Researcher: The target is a Mor transcription activator domain-containing protein from Levilactobacillus.

Target sequence: MEKTENWQTLYQEMARIIGAAATEELFKHFTGSQLYFPTRLLDPKKEAEMIWQERQHGVPVDVLAQSHGYSARHIRRLLKEVESEKNDDQH

Starting nanobody, numbered sequentially along the chain: QVQLQESGGGLVQPGGSLRLSCAASGFAISRYDLRWYRQAPGEEREFVAFISGKDGSTNYADSVKGRFTISRDNGKNTLYLQMNSLKPEDTAVYFCVAITLARDYSWGQGTQVTVSS

The predicted pose of the binder on its target:
């Protein structure tokens, strides 16, 4: 693509992954910024609620661990934390 | 874009067998967390079986272990559930689902399984 050949290496690499048009939008909105890309895609609290909801529908802890990329111990901890929050929300 | 269509449900006697199919279009099933769920009348949907897109490993609800087998054929882009030794308690609408990393659920329409004398 002739359009991207003059771009800095970072933007050429992004364009190979998400395309030139999407890369230009990122440049427009974030140029001059420092961006940290968290290692997880999902918001931790929202993911914990998703895990809890799946558990209520019978998804085994081992499946939750594999599906969400956590240890089984971590899944059990998250489930306890969400349950505690739900009990505290009752009047 | 992502579409799932179940088939293979029906009426069967206790102890019988059925094989459910879930044909996928608009995506490659090898890229997704794939599951079967079921819903009995008046109940919430409940987990039945899982197959990993990554390595093909499987897991099951305790109530179906040893009786049900989840599998896939990536060439036909189809997920399966082999159900043996069926019990009246297995009566439900069965759904296949594909789940993305963003936790977007794409459900099939469901297929009825009825286990009755």
């Amino acid at each position: 693509m002739e359009k991207t050949e003059n771009w800095q290496t970072l933007y050429q690499e992004m364009a190979r992954i998400i395309g030139a048009a999407a890369t230009e939008e990122l440049f427009k909105h974030f140029t001059g910024s420092q961006l940290y890309f968290p290692t997880r895609l999902l918001d931790p609290k929202k993911e914990a609620e998703m895990i809890w909801q799946e558990r209520q529908h019978g998804v085994p802890v081992d499946v939750l661990a594999q599906s969400h990329g956590y240890s089984a111990r971590h899944i059990r901890r998250l489930l306890k934390e969400v349950e505690s929050e739900k009990n505290d929300d009752q009047h | 874009q992502v579409q799932l269509q179940e088939s293979g449900g029906g009426l069967v006697q206790p102890g019988g067998s059925l094989r459910l199919s879930c044909a996928a279009s608009g995506f490659a099933i090898s890229r997704y967390d794939l599951r079967w769920y079921r819903q009995a009348p008046g109940e919430e949907r409940e987990f039945v079986a899982f197959i990993s897109g990554k390595d093909g490993s499987t897991n099951y609800a305790d109530s179906v272990k040893g009786r049900f087998t989840i599998s896939r054929d990536n060439g036909k882009n189809t997920l399966y559930l082999q159900m043996n030794s069926l019990k009246p308690e297995d009566t439900a609408v069965y759904f296949c689902v594909a789940i993305t990393l963003a936790r977007d659920y794409s459900w099939g329409q469901g297929t009825q399984v009825t286990v009755s004398s």

Modeller: All structures and binding outcomes here are computed predictions, not laboratory measurements.

Researcher: The first round makes F50G and L101F in the binder. F50, in CDR2, rests against target V63 and Q66, while L101, in CDR3, grazes target L41 and L42. Could these changes boost binding?

Modeller: No, predicted binding stays level, so the starting design remains the current lead. G50 loses its hold, but F101 settles against target L41, binder S52 and D55 engage target Q66, and binder R103 gains a hydrogen bond to the target's S67 backbone. These gains may offset the missing ring.

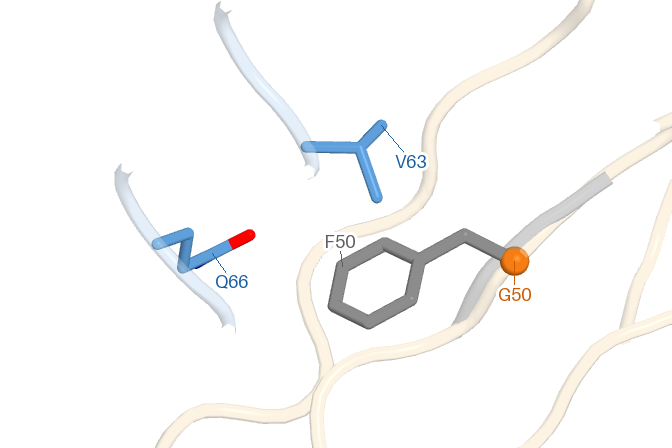
F50G beside target V63 and Q66, with the old side chain gray, the new one orange and target residues blue. Throughout, dashed lines are the polar contacts of just the one model drawn; only those that persist from model to model count as bonds in the text.

Researcher: Next are R103K and Y105W in CDR3. R103 lies against target L42, M50 and H68, forms a salt bridge with E54, and hydrogen-bonds to S67 and H68. Y105 hydrogen-bonds to target E54. Is the binder worse afterward?

Modeller: No, it is predicted to bind better and becomes the current lead, carrying both changes forward. K103 keeps the packing and bonds to target S67, backbone included, but gives up the salt bridge and the H68 bond. W105 lies against target E54. Its broad ring may cover more surface, though neither change can be credited alone.

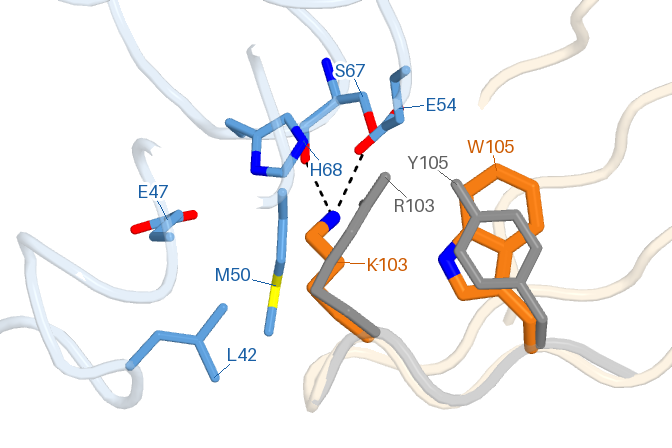
R103K and Y105W with target L42, E47, M50, E54, S67 and H68.

Researcher: Binder R35, in CDR1, forms a salt bridge with target E54 and a hydrogen bond with S67, while L101 brushes target L41. How would you sum up R35E with L101T?

Modeller: A steep predicted decline. The variant has no reliable placement on the target, so its contacts are unknown. Putting a negative charge opposite target E54 plausibly turns attraction into repulsion, and L101T may add to the damage.

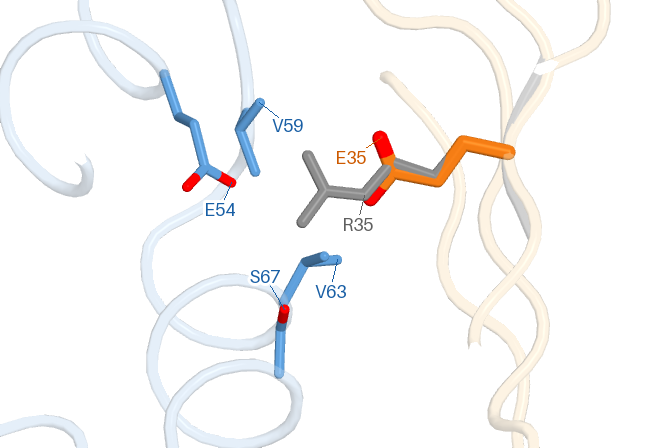
R35E laid onto the earlier design's pose, near target E54, V59, V63 and S67.

Researcher: R35K keeps the charge facing target E54, and comes with F50L, replacing the ring against target V63 and Q66. Would you call that binder stronger or weaker?

Modeller: Much weaker in the prediction, again without a dependable pose. Lysine may lack the reach and hydrogen-bonding geometry of arginine, but the loss of the ring could also contribute.

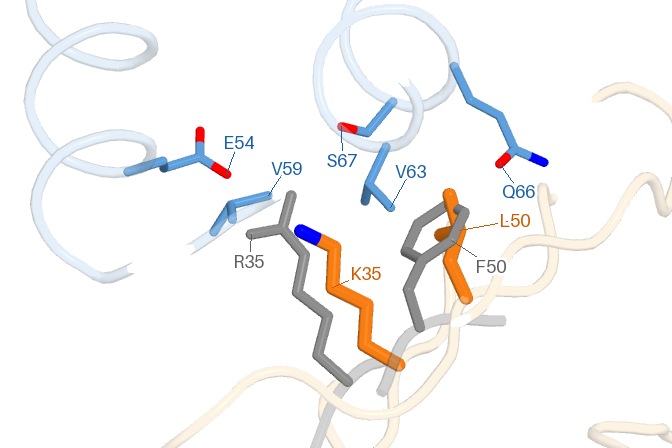
R35K and F50L with target E54, V59, V63, Q66 and S67.

Researcher: Binder L101 skims target L41, while K103 lies along target L42, M50 and H68 and bonds to S67. Do L101A and K103P improve or worsen binding?

Modeller: They worsen predicted binding greatly, and no trustworthy arrangement emerges. Proline removes the lysine's amine and restricts the backbone, while alanine removes hydrophobic bulk. Together they may distort CDR3.

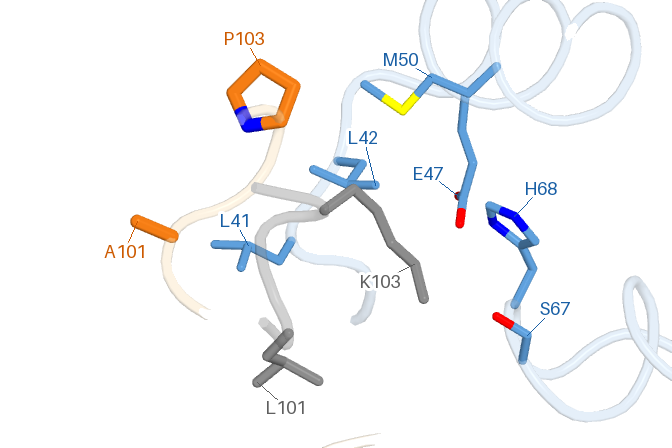
K103P and L101A laid onto the earlier design's pose, near target L41, L42, M50, S67 and H68.

Researcher: Binder S52, in CDR2, only just reaches target Q66, and W105 leans on target E54. Could S52T with W105L boost binding?

Modeller: No, the pair is expected to reduce it. T52 remains marginal, and L105 makes no lasting contact. Binder S57 loses its bond to target Q66, although binder R35 and Y37 gain packing against target V59. Leucine is probably too small to replace tryptophan, though T52 might also disturb CDR2.

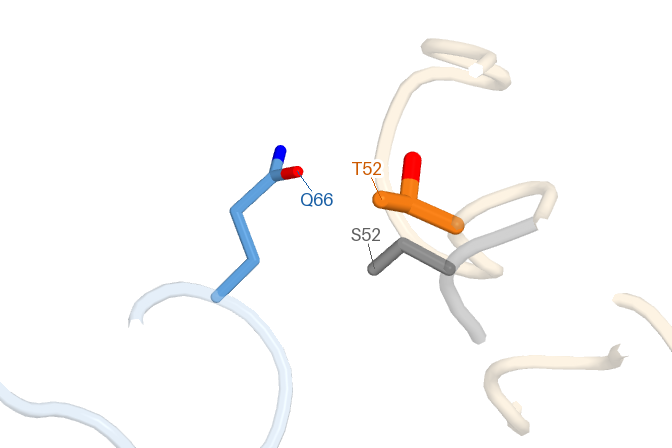
S52T beside target Q66.

Researcher: Binder D33, in CDR1, lightly touches target S67, and N59, in CDR2, sits against target V63. After D33R and N59S, is the binder worse than the current lead?

Modeller: Yes, it is predicted to bind far worse, with no convincing pose. A bulky positive residue at 33 might crowd or repel binder R35, while serine may offer target V63 too little surface. There are no contacts to settle which matters.

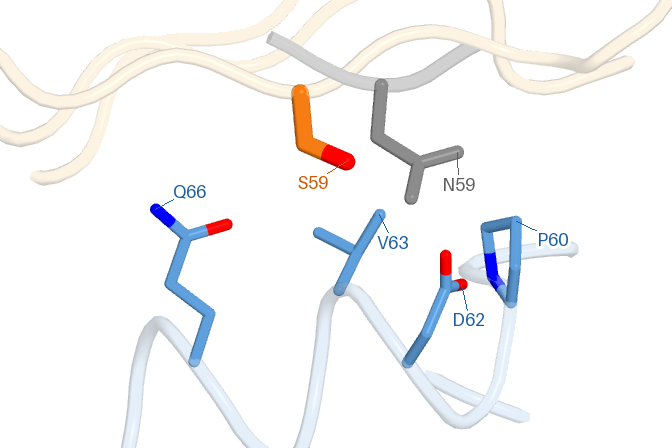
N59S with target P60, D62, V63 and Q66.

Researcher: Now S57P accompanies K103P. Binder S57, in CDR2, hydrogen-bonds to target Q66, and K103 contacts target L42, M50, S67 and H68. What is the consequence, in brief?

Modeller: A predicted decline. P57 only grazes target Q66, and P103 keeps target L42 and M50 but loses S67 and H68, so lost hydrogen bonds are a likely cause. Since K103P retains a pose here, L101A probably contributes to the larger drop in the earlier pairing.

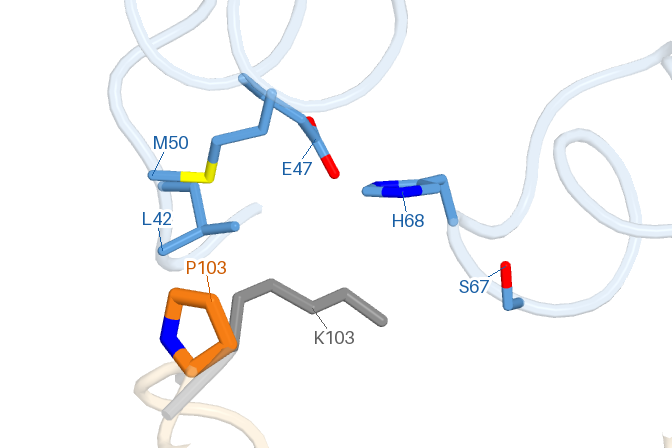
K103P with target L42, E47, M50, S67 and H68.

Researcher: In CDR2, binder D55 brushes target Q66 and S57 bonds to it. Would D55Y with S57E make a stronger or weaker binder?

Modeller: Neither; modelled binding is comparable, and the current lead stays. Y55 has no stable contact, while E57 preserves the hydrogen bond. The amide of target Q66 can apparently partner a carboxylate as well as a hydroxyl.

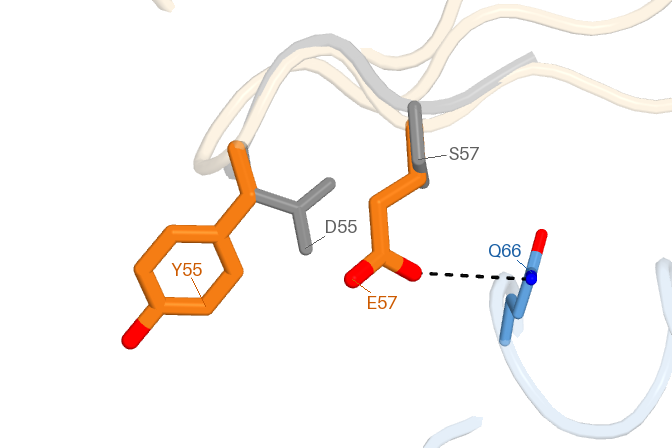
S57E and D55Y beside target Q66.

Researcher: With binder D55 at the fringe of target Q66 and N59 against target V63, can you tell me whether D55F and N59M improve or worsen binding?

Modeller: Neither; the prediction looks neutral, and they are not kept. F55 rests on target Q66, and M59 spreads across target D62, V63 and Q66. The extra contact brings no clear gain, perhaps because it puts greasy side chains against a partly polar surface.

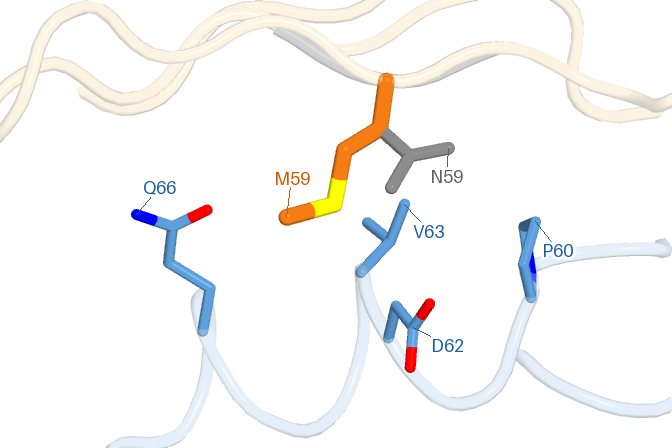
N59M with target P60, D62, V63 and Q66.

Researcher: Binder A28 in CDR1 and T100 in CDR3 make no consistent contact with the target. Could A28T and T100N boost binding?

Modeller: No, computed binding stays level, leaving the current lead in place. Neither new residue engages the target, which probably explains why these modest changes are tolerated.

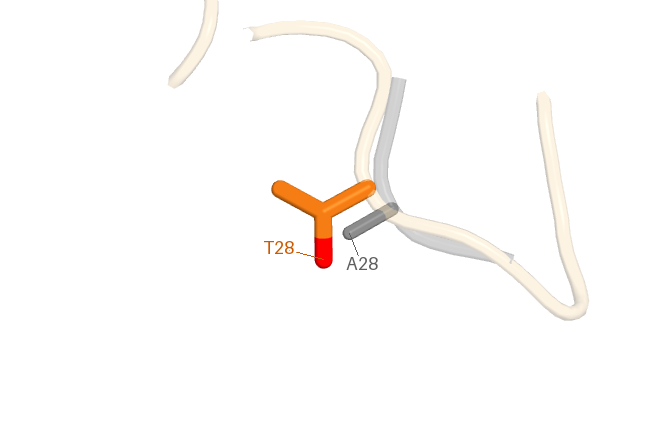
A28T, with no target residue close enough to be drawn.

Researcher: Binder D55 and L101 make only glancing contact, with target Q66 and L41 respectively. Is the binder worse after D55E and L101G?

Modeller: Yes, far worse by prediction, and it cannot be placed reliably. Position 55 accepts much larger changes in other rounds, so suspicion falls on glycine. Such a faint contact hardly explains the drop, but bulk at 101 may support the shape of CDR3, which also fits the alanine and threonine variants.

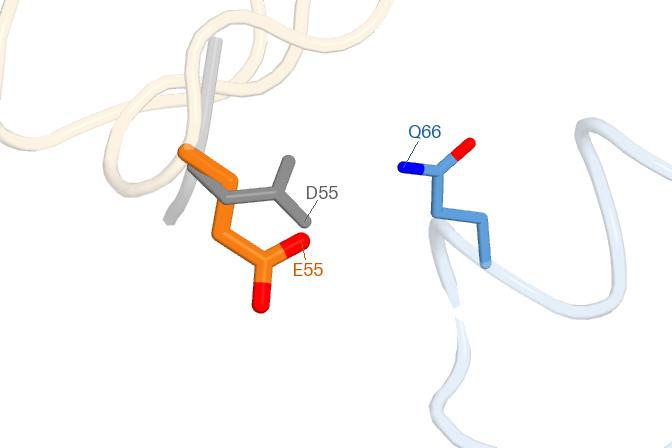
D55E laid onto the earlier design's pose, beside target Q66.

Researcher: Binder F50 covers target V63 and Q66, and S57 hydrogen-bonds to that same Q66. Briefly, what effect do F50Y and S57N have on binding?

Modeller: Essentially none is predicted, so neither is kept. Y50 retains the ring's contacts and adds target S67, while N57 loses the bond to Q66. A gain and a loss may cancel, or both may matter little.

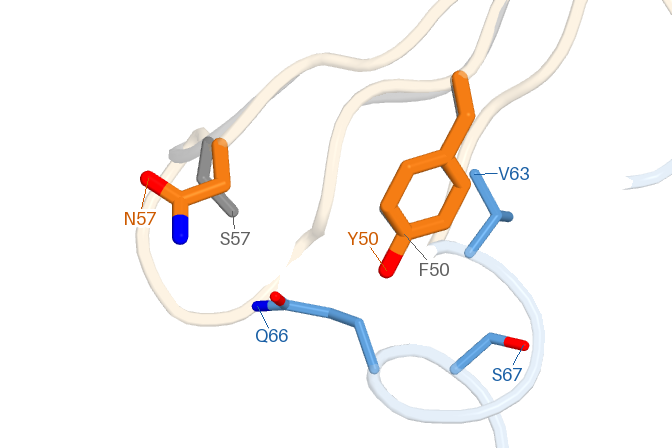
F50Y and S57N with target V63, Q66 and S67.

Researcher: Binder D33 just reaches target S67, and L101 just reaches target L41. If D33E and L101Y are made, is the result stronger or weaker?

Modeller: Stronger, according to the prediction, and this becomes the current lead. E33 hydrogen-bonds to target S67 and nestles against it, while Y101 lies against target L41. Glutamate's extra carbon and tyrosine's ring seem to close small gaps, although their separate shares are unknown.

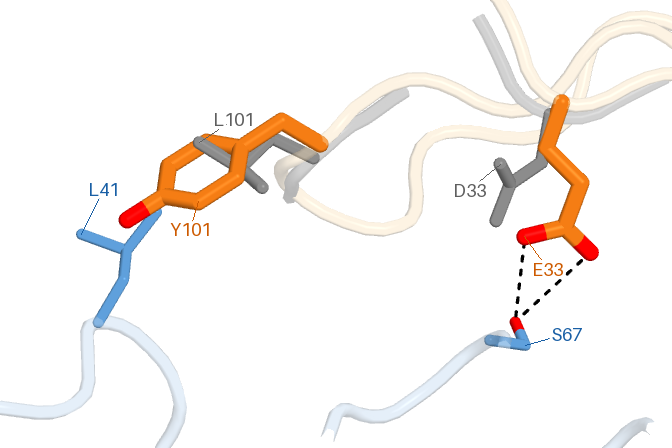
D33E and L101Y with target L41 and S67.

Researcher: E33D shortens the binder residue now bonded to target S67, and W105P replaces the ring against target E54. Does the pair improve or worsen binding?

Modeller: It worsens modelled binding. D33 keeps the hydrogen bond without the packing, and P105 has no lasting contact. Binder K103 also loses target L42, M50 and the S67 backbone bond, although binder Y37 gains target V59. Proline may shift CDR3 and unsettle the nearby lysine.

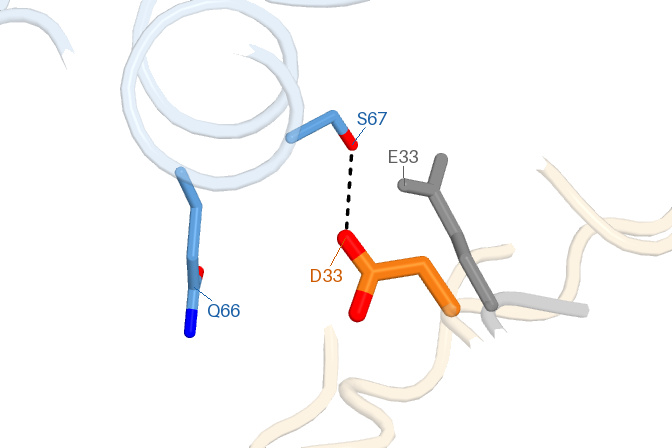
E33D beside target Q66 and S67.

Researcher: From the same lead, with E33 on target S67 and W105 on target E54, could E33D with W105Y boost binding?

Modeller: No, it is expected to reduce binding. Y105 hydrogen-bonds to target E54, but D33 scarcely reaches target S67, and binder K103 loses a hydrogen bond to that serine. A looser hold on S67 and a smaller ring at 105 could both contribute.

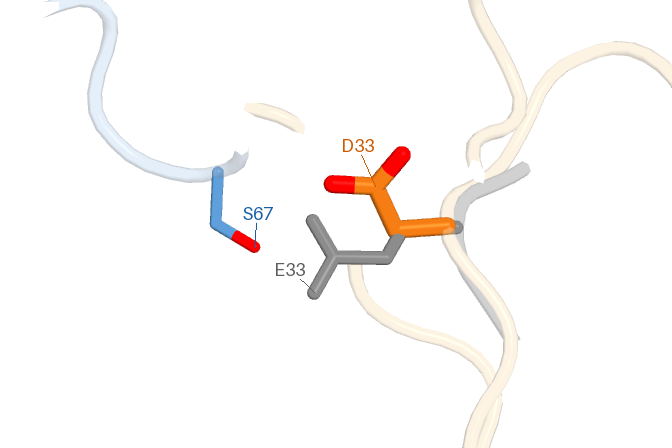
E33D beside target S67.

Researcher: Which design is best overall?

Modeller: The one carrying D33E, L101Y, R103K and Y105W. It is predicted to bind far better than the start, with moderate confidence in its interface.

Final sequence: QVQLQESGGGLVQPGGSLRLSCAASGFAISRYELRWYRQAPGEEREFVAFISGKDGSTNYADSVKGRFTISRDNGKNTLYLQMNSLKPEDTAVYFCVAITYAKDWSWGQGTQVTVSS

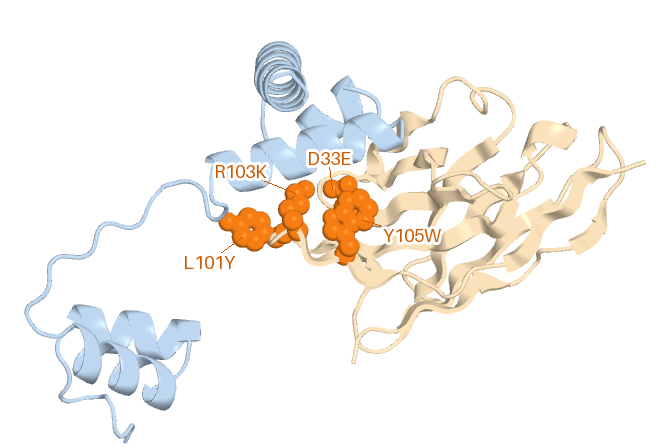
The whole final complex, with the target pale blue, the binder pale orange and side chains that differ from the start as orange spheres.

Researcher: What does this target want from a binder?

Modeller: The predictions favor polar partners for the target's helical residues E54 and S67, with packing around them. On the binder, that means arginine at 35 to reach both, glutamate at 33 for S67, and lysine at 103 to bond with S67 while lying along target L42, M50 and H68. They also favor large rings in CDR3, with Y101 against target L41 and W105 against target E54.

Binder F50 and N59 cover target V63, and S57 bonds to target Q66, but this region accepts several alternatives without clear gain. In the framework, binder F47 covers target G58, V59, P60 and V63, and joins binder E44 and R45 in contacting target H57. No round tests those positions.

The predictions argue against replacing binder R35, putting arginine at 33, shrinking 101 or 105, or placing proline at 103 or 105. Each warning is an inference, because every change comes paired with another.